The target was a DUF4279 domain-containing protein from Spirosoma, or possibly one domain of it: MKREICYLNTDLNLIAPYDLAPLAQALVAHGVLFSLYVGPYQNGLWSATFETSGSSSEPDLTIGVMLMAIDGLDEPSRKLWAACTRREFDIGYECGDEPRVFSQHLSTTILARIAGVGARVVLTLYAANPHSGSKLDEK

The starting binder was a 117-residue nanobody (VHH): QVQLQESGGGLVQPGGSLRLSCAASGFVSSILAMRWYRQAPGEEREFVAFILWSTGRTNYADSVKGRFTISRDNGKNTLYLQMNSLKPEDTAVYFCVARLRDKRQSWGQGTQVTVSS

Structure prediction before any mutation:
């Protein structure tokens, strides 16, 4: 049976020239975001990656939850947010054979809020691999 | 890909204990974090516990704090949920979930926990 294209999740990714641990603590403080990584990145930079604590079937809703956490930052944390050199919502899809055309919408409200916090959108598309996690993963 | 298999569910009286296991296999080096969720009949899945795979940092739903402990076996790629002081409200199918580096989530098939007198 052919695999359908599906939404996986959205990550919030940050890059900064300083330790992101204080900002990460502020972002996760209300239990709606979980950090997946906070620490060193390449070239002397630091990175942080977050996902939502609940499941969502749509990127619009997921990003809305993330934006509420960002909107709730106190003034010192908002300065750290603004000082990041990269702020992005990374929307992930597993590609498949169907449907022949796939469409996903972000509302104008969410797009305006993304721009308002100085973030960009990344679309990450994973090609279908029928044997991923099998012989292709061996060395 | 990562495959997950839960075990350890069963019938237990209120106040009892169970230990759930979740064995991970396949491309286990891609695992960033693991979770337990539960789902009672007719209800949405509910977050139970989280562990960050690299550091062991944990987080729990308020309803289970102090009673449940999530942990991992470093040598065997196995996730555990120790459940103590069980209540009828804990009755559900429990799922382990692996959050992978590439945003994918791998779900086990679930193990039934029933707390009844």
């Amino acid at each position: 049976m052919k695999r359908e294209i599906c939404y996986l999740n959205t990550d919030l990714n940050l890059i900064a020239p300083y330790d992101l641990a204080p900002l990460a603590q502020a972002l996760v403080a209300h239990g709606v975001l979980f950090s997946l990584y906070v620490g060193p990145y390449q070239n002397g930079l630091w990175s942080a990656t977050f996902e939502t604590s609940g499941s969502s079937s749509e990127p619009d809703l997921t990003i809305g939850v993330m934006l509420m956490a960002i909107d709730g930052l106190d003034e010192p944390s908002r300065k750290l947010w603004a000082a990041c050199t990269r702020r992005e919502f990374d929307i992930g899809y597993e590609c498949g054979d169907e449907p022949r055309v796939f469409s996903q919408h972000l509302s104008t409200t969410i797009l305006a809020r993304i721009a308002g916090v100085g973030a960009r959108v990344v679309l990450t598309l994973y090609a279908a691999n029928p044997h991923s996690g099998s012989k292709l993963d061996e060395k | 890909q990562v495959q997950l298999q839960e075990s350890g569910g069963g019938l237990v009286q209120p106040g009892g204990s169970l230990r759930l296991s979740c064995a991970a296999s396949g491309f286990v080096s891609s695992i960033l974090a693991m979770r337990w969720y539960r789902q009672a009949p007719g209800e949405e899945r509910e977050f139970v516990a989280f562990i960050l795979w690299s550091t062991g940092r944990t987080n729990y739903a308020d309803s289970v704090k102090g009673r449940f402990t999530i942990s991992r076996d470093n040598g065997k790629n196995t996730l555990y949920l120790q459940m103590n002081s069980l209540k009828p409200e804990d009755t559900a199918v429990y799922f382990c979930v692996a959050r992978l580096r590439d945003k994918r989530q791998s779900w086990g098939q679930g193990t039934q926990v029933t707390v009844s007198s």

Residues are numbered sequentially along each chain, without an antibody numbering scheme. All structures came from modelling, and every effect on binding was predicted from them rather than measured.

The site lay mainly on the target's strands. One part, formed by F34, S35 and L36, was largely hydrophobic and met the binder's CDR1, CDR2 and framework. The other met mainly CDR3 and held the acidic D11, E51, D90 and E94, alongside L8, N9, G92 and Y126. Each mutant was built on and compared with the incumbent, the best design up to that point.

## Mutant 1: R99H

The binder's R99, in CDR3, formed salt bridges with the target's D11 and E51 and lay against L36. With R99H, predicted binding went down sharply.

The mutant could not be placed reliably on the target. Histidine is shorter than arginine and mostly uncharged at neutral pH, so it probably could not span the acidic side chains or balance their charge. The starting design remained the incumbent.

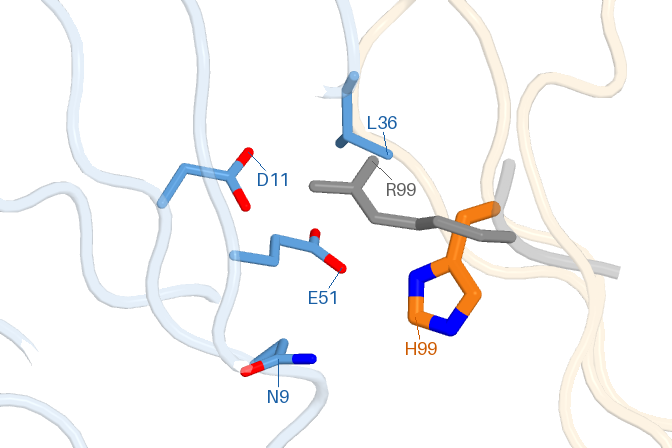
R99H is shown near the target's N9, D11, L36 and E51, with the old side chain gray, the new one orange and target residues blue. The close-ups each come from a single predicted structure, whose polar contacts are dashed; the text counts only contacts that most of the models share.

## Mutant 2: R35Y

In CDR1, the binder's R35 rested against the target's E51 and made a salt bridge with it. The modelled grip of the R35Y mutant loosened greatly.

No dependable bound arrangement emerged. Tyrosine can donate a hydrogen bond, but it has no positive charge and its ring is rigid, which likely made it a poor partner for E51. R35 was kept.

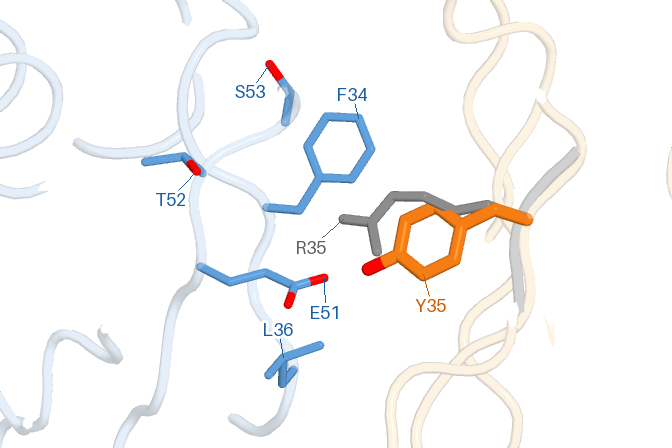
R35Y, laid onto the earlier design's pose, is shown with the target's F34, L36, E51 and S53.

## Mutant 3: A33L and R57T

The binder's A33, in CDR1, only grazed the target's L36, while R57, in CDR2, hydrogen-bonded to S35, including its backbone. The binder with A33L and R57T was predicted to underperform the incumbent.

Its position on the target was uncertain. Leucine may have been too bulky, or threonine too short to reach S35, and the pair could not separate these explanations. Neither was retained.

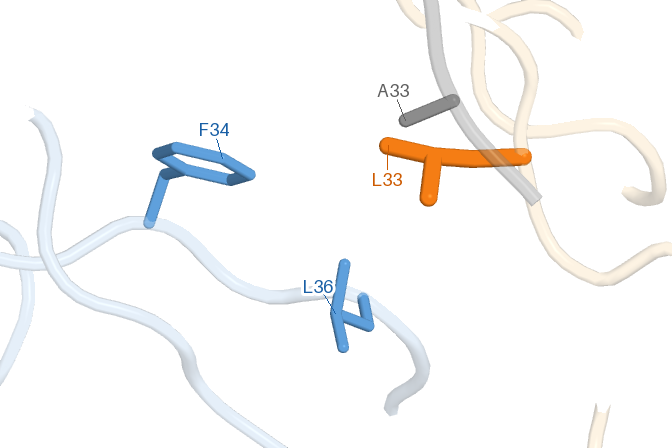
A33L is shown beside the target's F34 and L36.

## Mutant 4: N59G

The binder's N59, in CDR2, lay against the target's F34. Binding-wise, the N59G mutant was essentially unchanged in the prediction.

Glycine made no consistent target contact, and elsewhere the binder's K103 lost its salt bridge to D11. Apparently neither interaction was indispensable in this design. With nothing gained, the incumbent stayed.

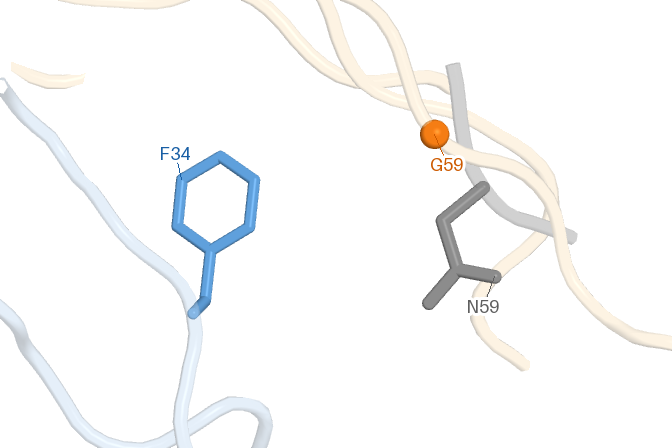
N59G is shown next to the target's F34.

## Mutant 5: A33H

This mutant changed only the binder's A33, the small CDR1 residue that brushed the target's L36. A33H was expected to weaken binding.

The model gave no trustworthy placement. A residue that makes little contact need not have free space around it, and the histidine ring may have crowded its neighbours or the target. That would also fit the earlier result with leucine. Alanine remained.

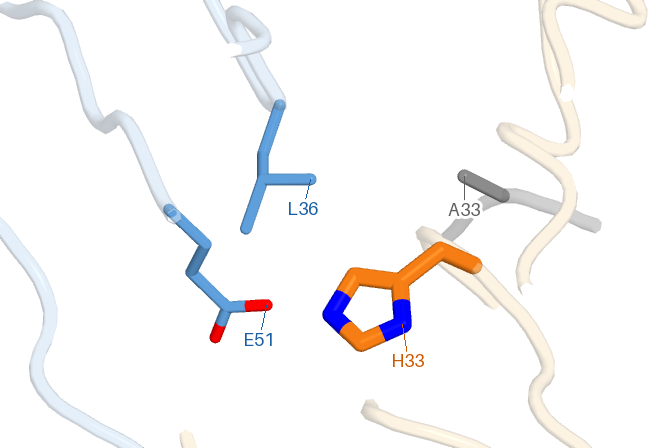
A33H is shown with the target's L36 and E51.

## Mutant 6: D102G

The binder's D102, in CDR3, leaned on the target's Y126 and hydrogen-bonded to it through its own backbone. The D102G change hurt predicted binding.

The bound geometry was left unresolved. Glycine can still make backbone hydrogen bonds, but it offers no side chain to a tyrosine ring and makes a loop more flexible. Either effect could have explained the decline, and the substitution was dropped.

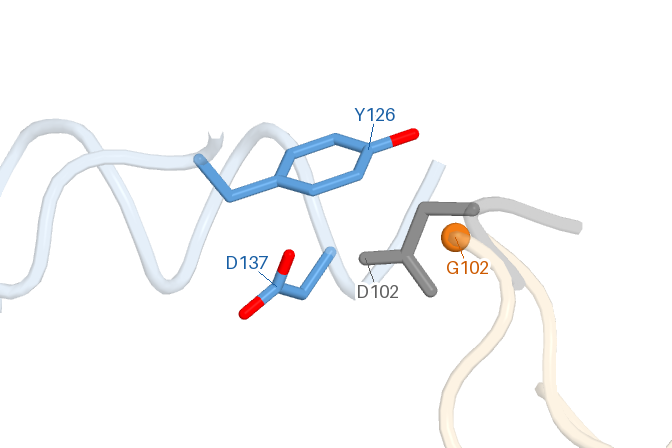
D102G is shown with the target's Y126 and D137.

## Mutant 7: L32K and A33V

Both of these CDR1 residues faced the target's L36, the binder's L32 pressing against it and A33 making only glancing contact. With L32K and A33V together, computed binding went down.

No convincing complex was obtained. Lysine brought a charge to a hydrophobic contact, and valine added branched bulk at position 33. Either might have been responsible, although every enlargement of A33 so far had accompanied a predicted loss. Both were discarded.

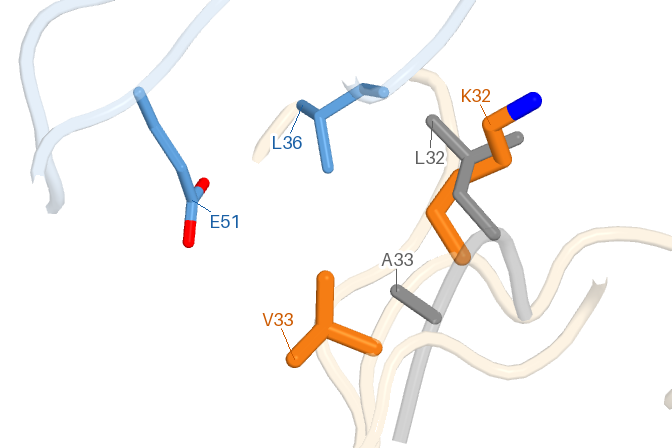
L32K and A33V are shown near the target's L36 and E51.

## Mutant 8: R35Y and L52Q

The binder's R35 paired with the target's E51, and L52, in CDR2, sat against L36. The predicted grip of the mutant carrying R35Y and L52Q loosened a great deal.

The model could not settle how it docked. R35Y alone had already caused a large predicted loss, so this said little about placing a polar glutamine beside L36. The starting design was still the incumbent.

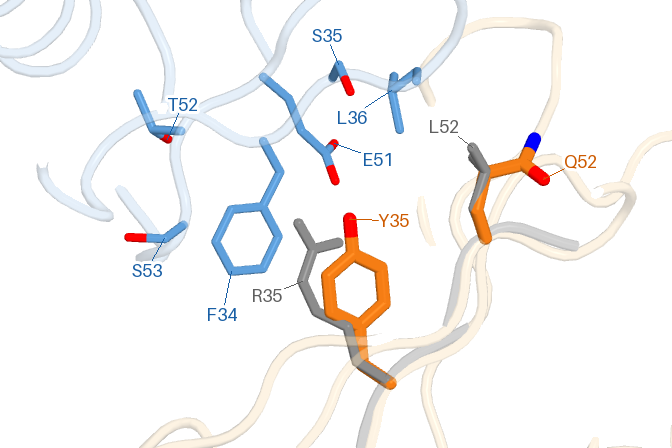
R35Y and L52Q, laid onto the earlier design's pose, are shown with the target's F34, S35, L36 and E51.

## Mutant 9: F50H

The binder's F50, in CDR2, lay against the target's F34. The binder with F50H was predicted to outbind the incumbent by a wide margin.

H50 kept the contact with F34 and added a hydrogen bond to the backbone of S35. Histidine offers a flat ring together with nitrogens that can hydrogen-bond, which probably suited a spot where a hydrophobic side chain adjoined an accessible strand backbone. This mutant became the incumbent.

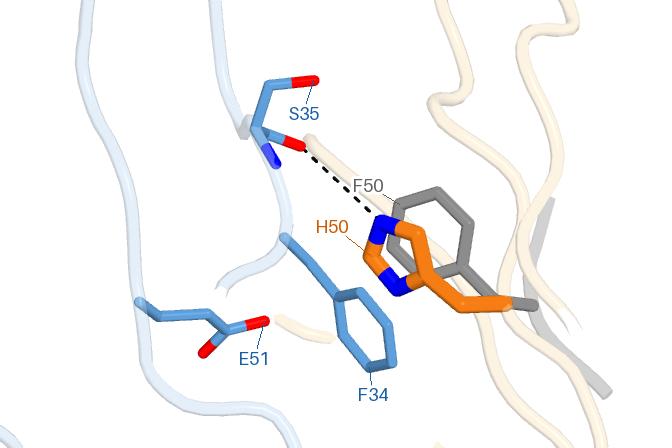
F50H is shown with the target's F34, S35 and E51.

## Mutant 10: D102M and K103I

In the new incumbent's CDR3, D102 rested on the target's Y126. K103 touched N9 and G92 and formed salt bridges with D11 and D90. Binding-wise, the mutant with D102M and K103I was severely impaired in the prediction.

The binder shifted on the target. M102 made a backbone hydrogen bond to Y126, and I103 touched N9, D90 and G92, but the lysine's salt bridges were gone and the binder's R104 had left L8. The lost charge was a plausible cause, though this pair could not establish it. Neither substitution was kept.

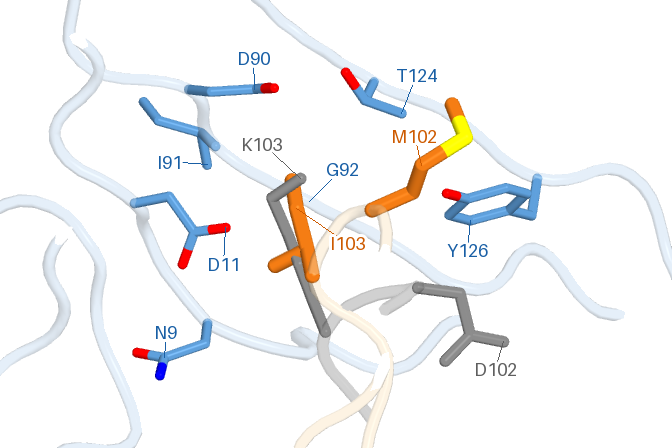
D102M and K103I are shown with the target's N9, D11, D90, G92 and Y126.

## Mutant 11: R35Y and D102L

The binder's R35 now lay against the target's F34 while still pairing with E51, and D102 touched Y126. R35Y with D102L was expected to weaken binding greatly.

No reliable placement was found. Removing the arginine could have accounted for the whole effect, as in earlier R35Y mutants, so leucine at 102 could not be judged. The F50H design stayed in place.

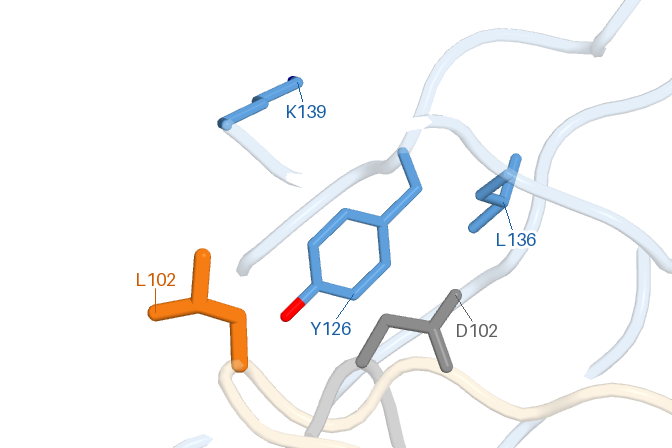
D102L is shown near the target's Y126, L136 and K139.

## Mutant 12: L32K and L52Y

The binder's L32 and L52 both met the target's L36, from CDR1 and CDR2 respectively. The combined L32K and L52Y change hurt predicted binding badly.

Where this mutant sat was unclear. A compact hydrophobic cluster had received both a charge and a large ring, and either could have disrupted it. Both leucines were kept.

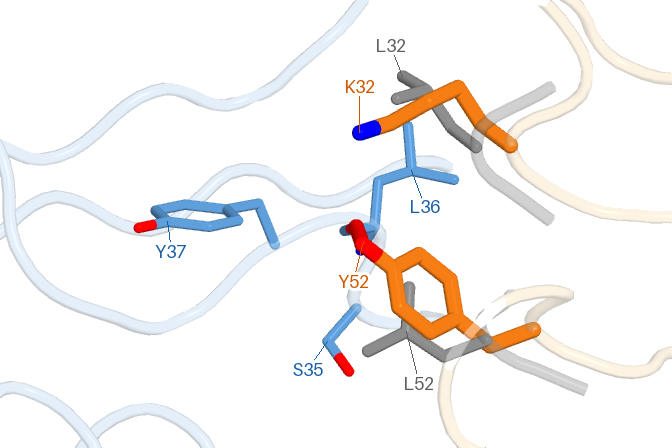
L32K and L52Y are shown with the target's S35, L36 and Y37.

## Mutant 13: K103I

Here only the binder's K103 changed, the residue that bridged the target's D11 and D90 and touched N9 and G92. With K103I, modelled binding fell steeply.

The binder moved, leaving I103 in only faint contact with Y126. Its Q105 gained a contact with L8, but D102 left Y126 and R104 lost its salt bridge to E94. The lysine had probably anchored CDR3 against the acidic surface, and its removal was enough to explain mutant 10. K103 remained.

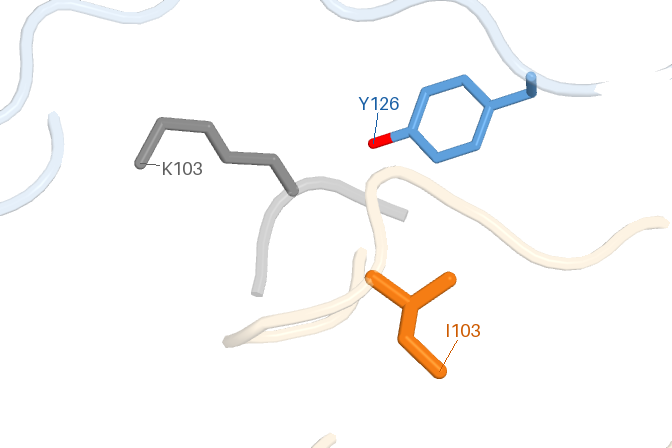
K103I is shown beside the target's Y126, with the old binder laid onto the new pose.

## Mutant 14: L32Y

The binder's L32, in CDR1, nestled against the target's L36. The computed grip of the L32Y mutant loosened markedly.

Y32 still touched L36, so the contacts did not explain the loss. Since both lysine-containing mutants at this position had also fared worse, it may have preferred a medium-sized, nonpolar side chain. The incumbent was unchanged.

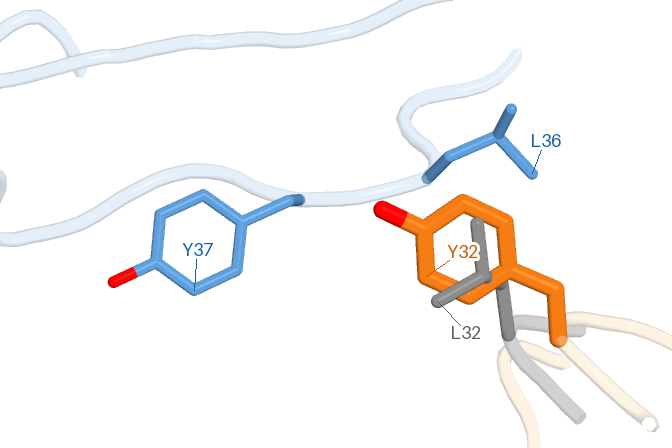
L32Y is shown with the target's L36 and Y37.

## Mutant 15: D102M and Q105Y

In CDR3, the binder's D102 lay against the target's Y126, while Q105 scarcely reached E51. The binder with D102M and Q105Y was predicted to outbind the incumbent.

M102 maintained contact with Y126, and Y105 lay against E51 and hydrogen-bonded to both E51 and N9. The binder's K103 gained contact with Y126 and a hydrogen bond to the D90 backbone. It sat less closely against D11 and D90 but kept its salt bridges, while R104 lost contact with L8.

Tyrosine may have bridged polar groups that glutamine hardly engaged, and methionine removed a negative charge near an acidic surface. Neither was tried alone, so the credit belonged to the pair. Both were carried into the new incumbent.

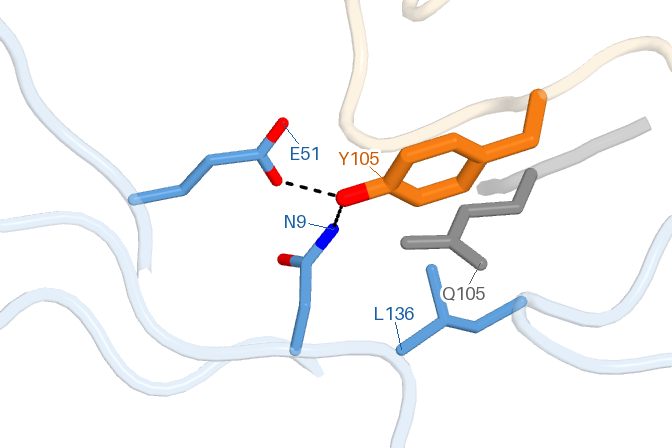
Q105Y is shown with the target's N9, E51 and L136.

## Mutant 16: H50F

The binder's H50 touched the target's F34 and hydrogen-bonded to the S35 backbone, and H50F restored the original residue. Binding-wise, this mutant was heavily impaired in the prediction.

It could no longer be positioned with confidence. Phenylalanine supplies a ring but cannot make that hydrogen bond, which supported the explanation offered for F50H. The CDR3 substitutions did not compensate, and H50 was retained.

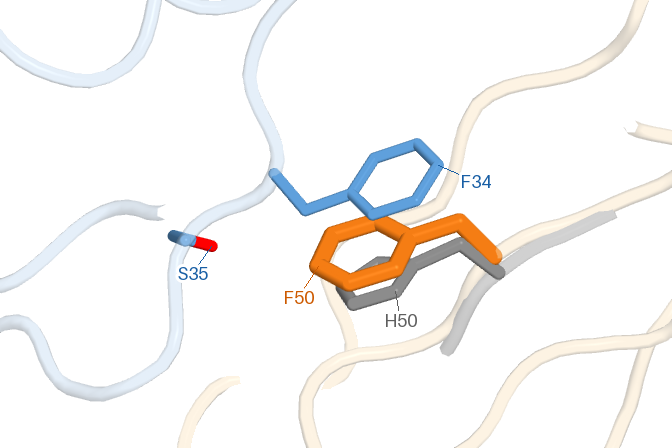
H50F, laid onto the earlier design's pose, is shown with the target's F34 and S35.

## Mutant 17: K103I

Now flanked by M102 and, further along, Y105, the binder's K103 touched the target's L8, G92 and Y126. It also hydrogen-bonded to N9 and the D90 backbone, and formed salt bridges with D11 and D90. K103I was expected to weaken binding substantially.

I103 lay against L8, N9, D11 and Y126 but made none of those polar interactions. Nonpolar contact apparently could not replace a charged amine among the aspartates, and the lysine stayed.

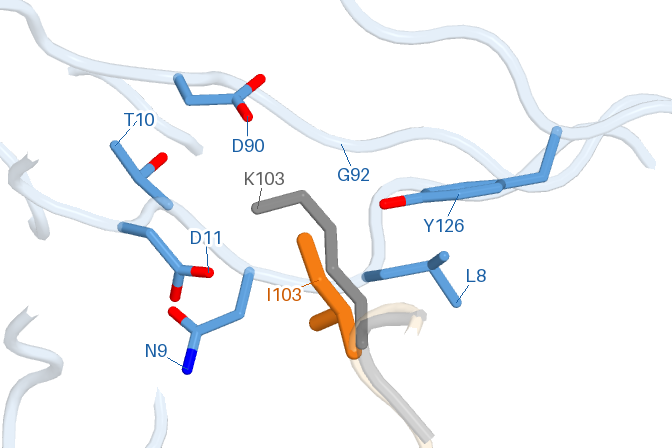
K103I is shown with the target's L8, N9, D11, D90, G92 and Y126.

## The best design and the target's preferences

The best design was mutant 15, carrying F50H, D102M and Q105Y: QVQLQESGGGLVQPGGSLRLSCAASGFVSSILAMRWYRQAPGEEREFVAHILWSTGRTNYADSVKGRFTISRDNGKNTLYLQMNSLKPEDTAVYFCVARLRMKRYSWGQGTQVTVSS

It was predicted to bind far better than the start, although its modelled interface was only moderately confident.

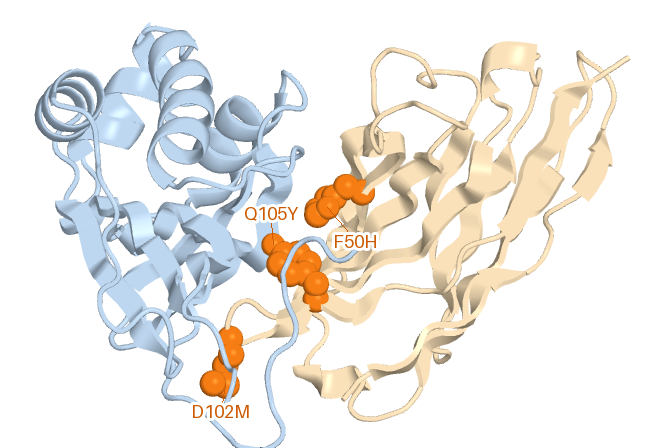
The whole final complex is shown with the target pale blue, the binder pale orange and the side chains that differ from the start as orange spheres.

Above all, the predictions favored long, positively charged binder side chains opposite the target's acids: R35 at E51, R99 at D11 and E51, and K103 at D11 and D90. R104 also paired with E94, but was never substituted.

At the hydrophobic part of the site, they favored histidine at binder position 50, where a ring could meet the target's F34 and also hydrogen-bond to the S35 backbone. Around the target's L36, they favored keeping L32 and a small A33. L52 sat there too, though it was only changed in combination, while the side chain of N59 appeared dispensable in the starting design. In CDR3, they favored M102 against the target's Y126 together with Y105 linking N9 and E51.

The changes to avoid, on these predictions, were neutral replacements for binder residues 35, 99 or 103, extra bulk at 32 or 33, glycine at 102, and a ring at 50 that could not hydrogen-bond.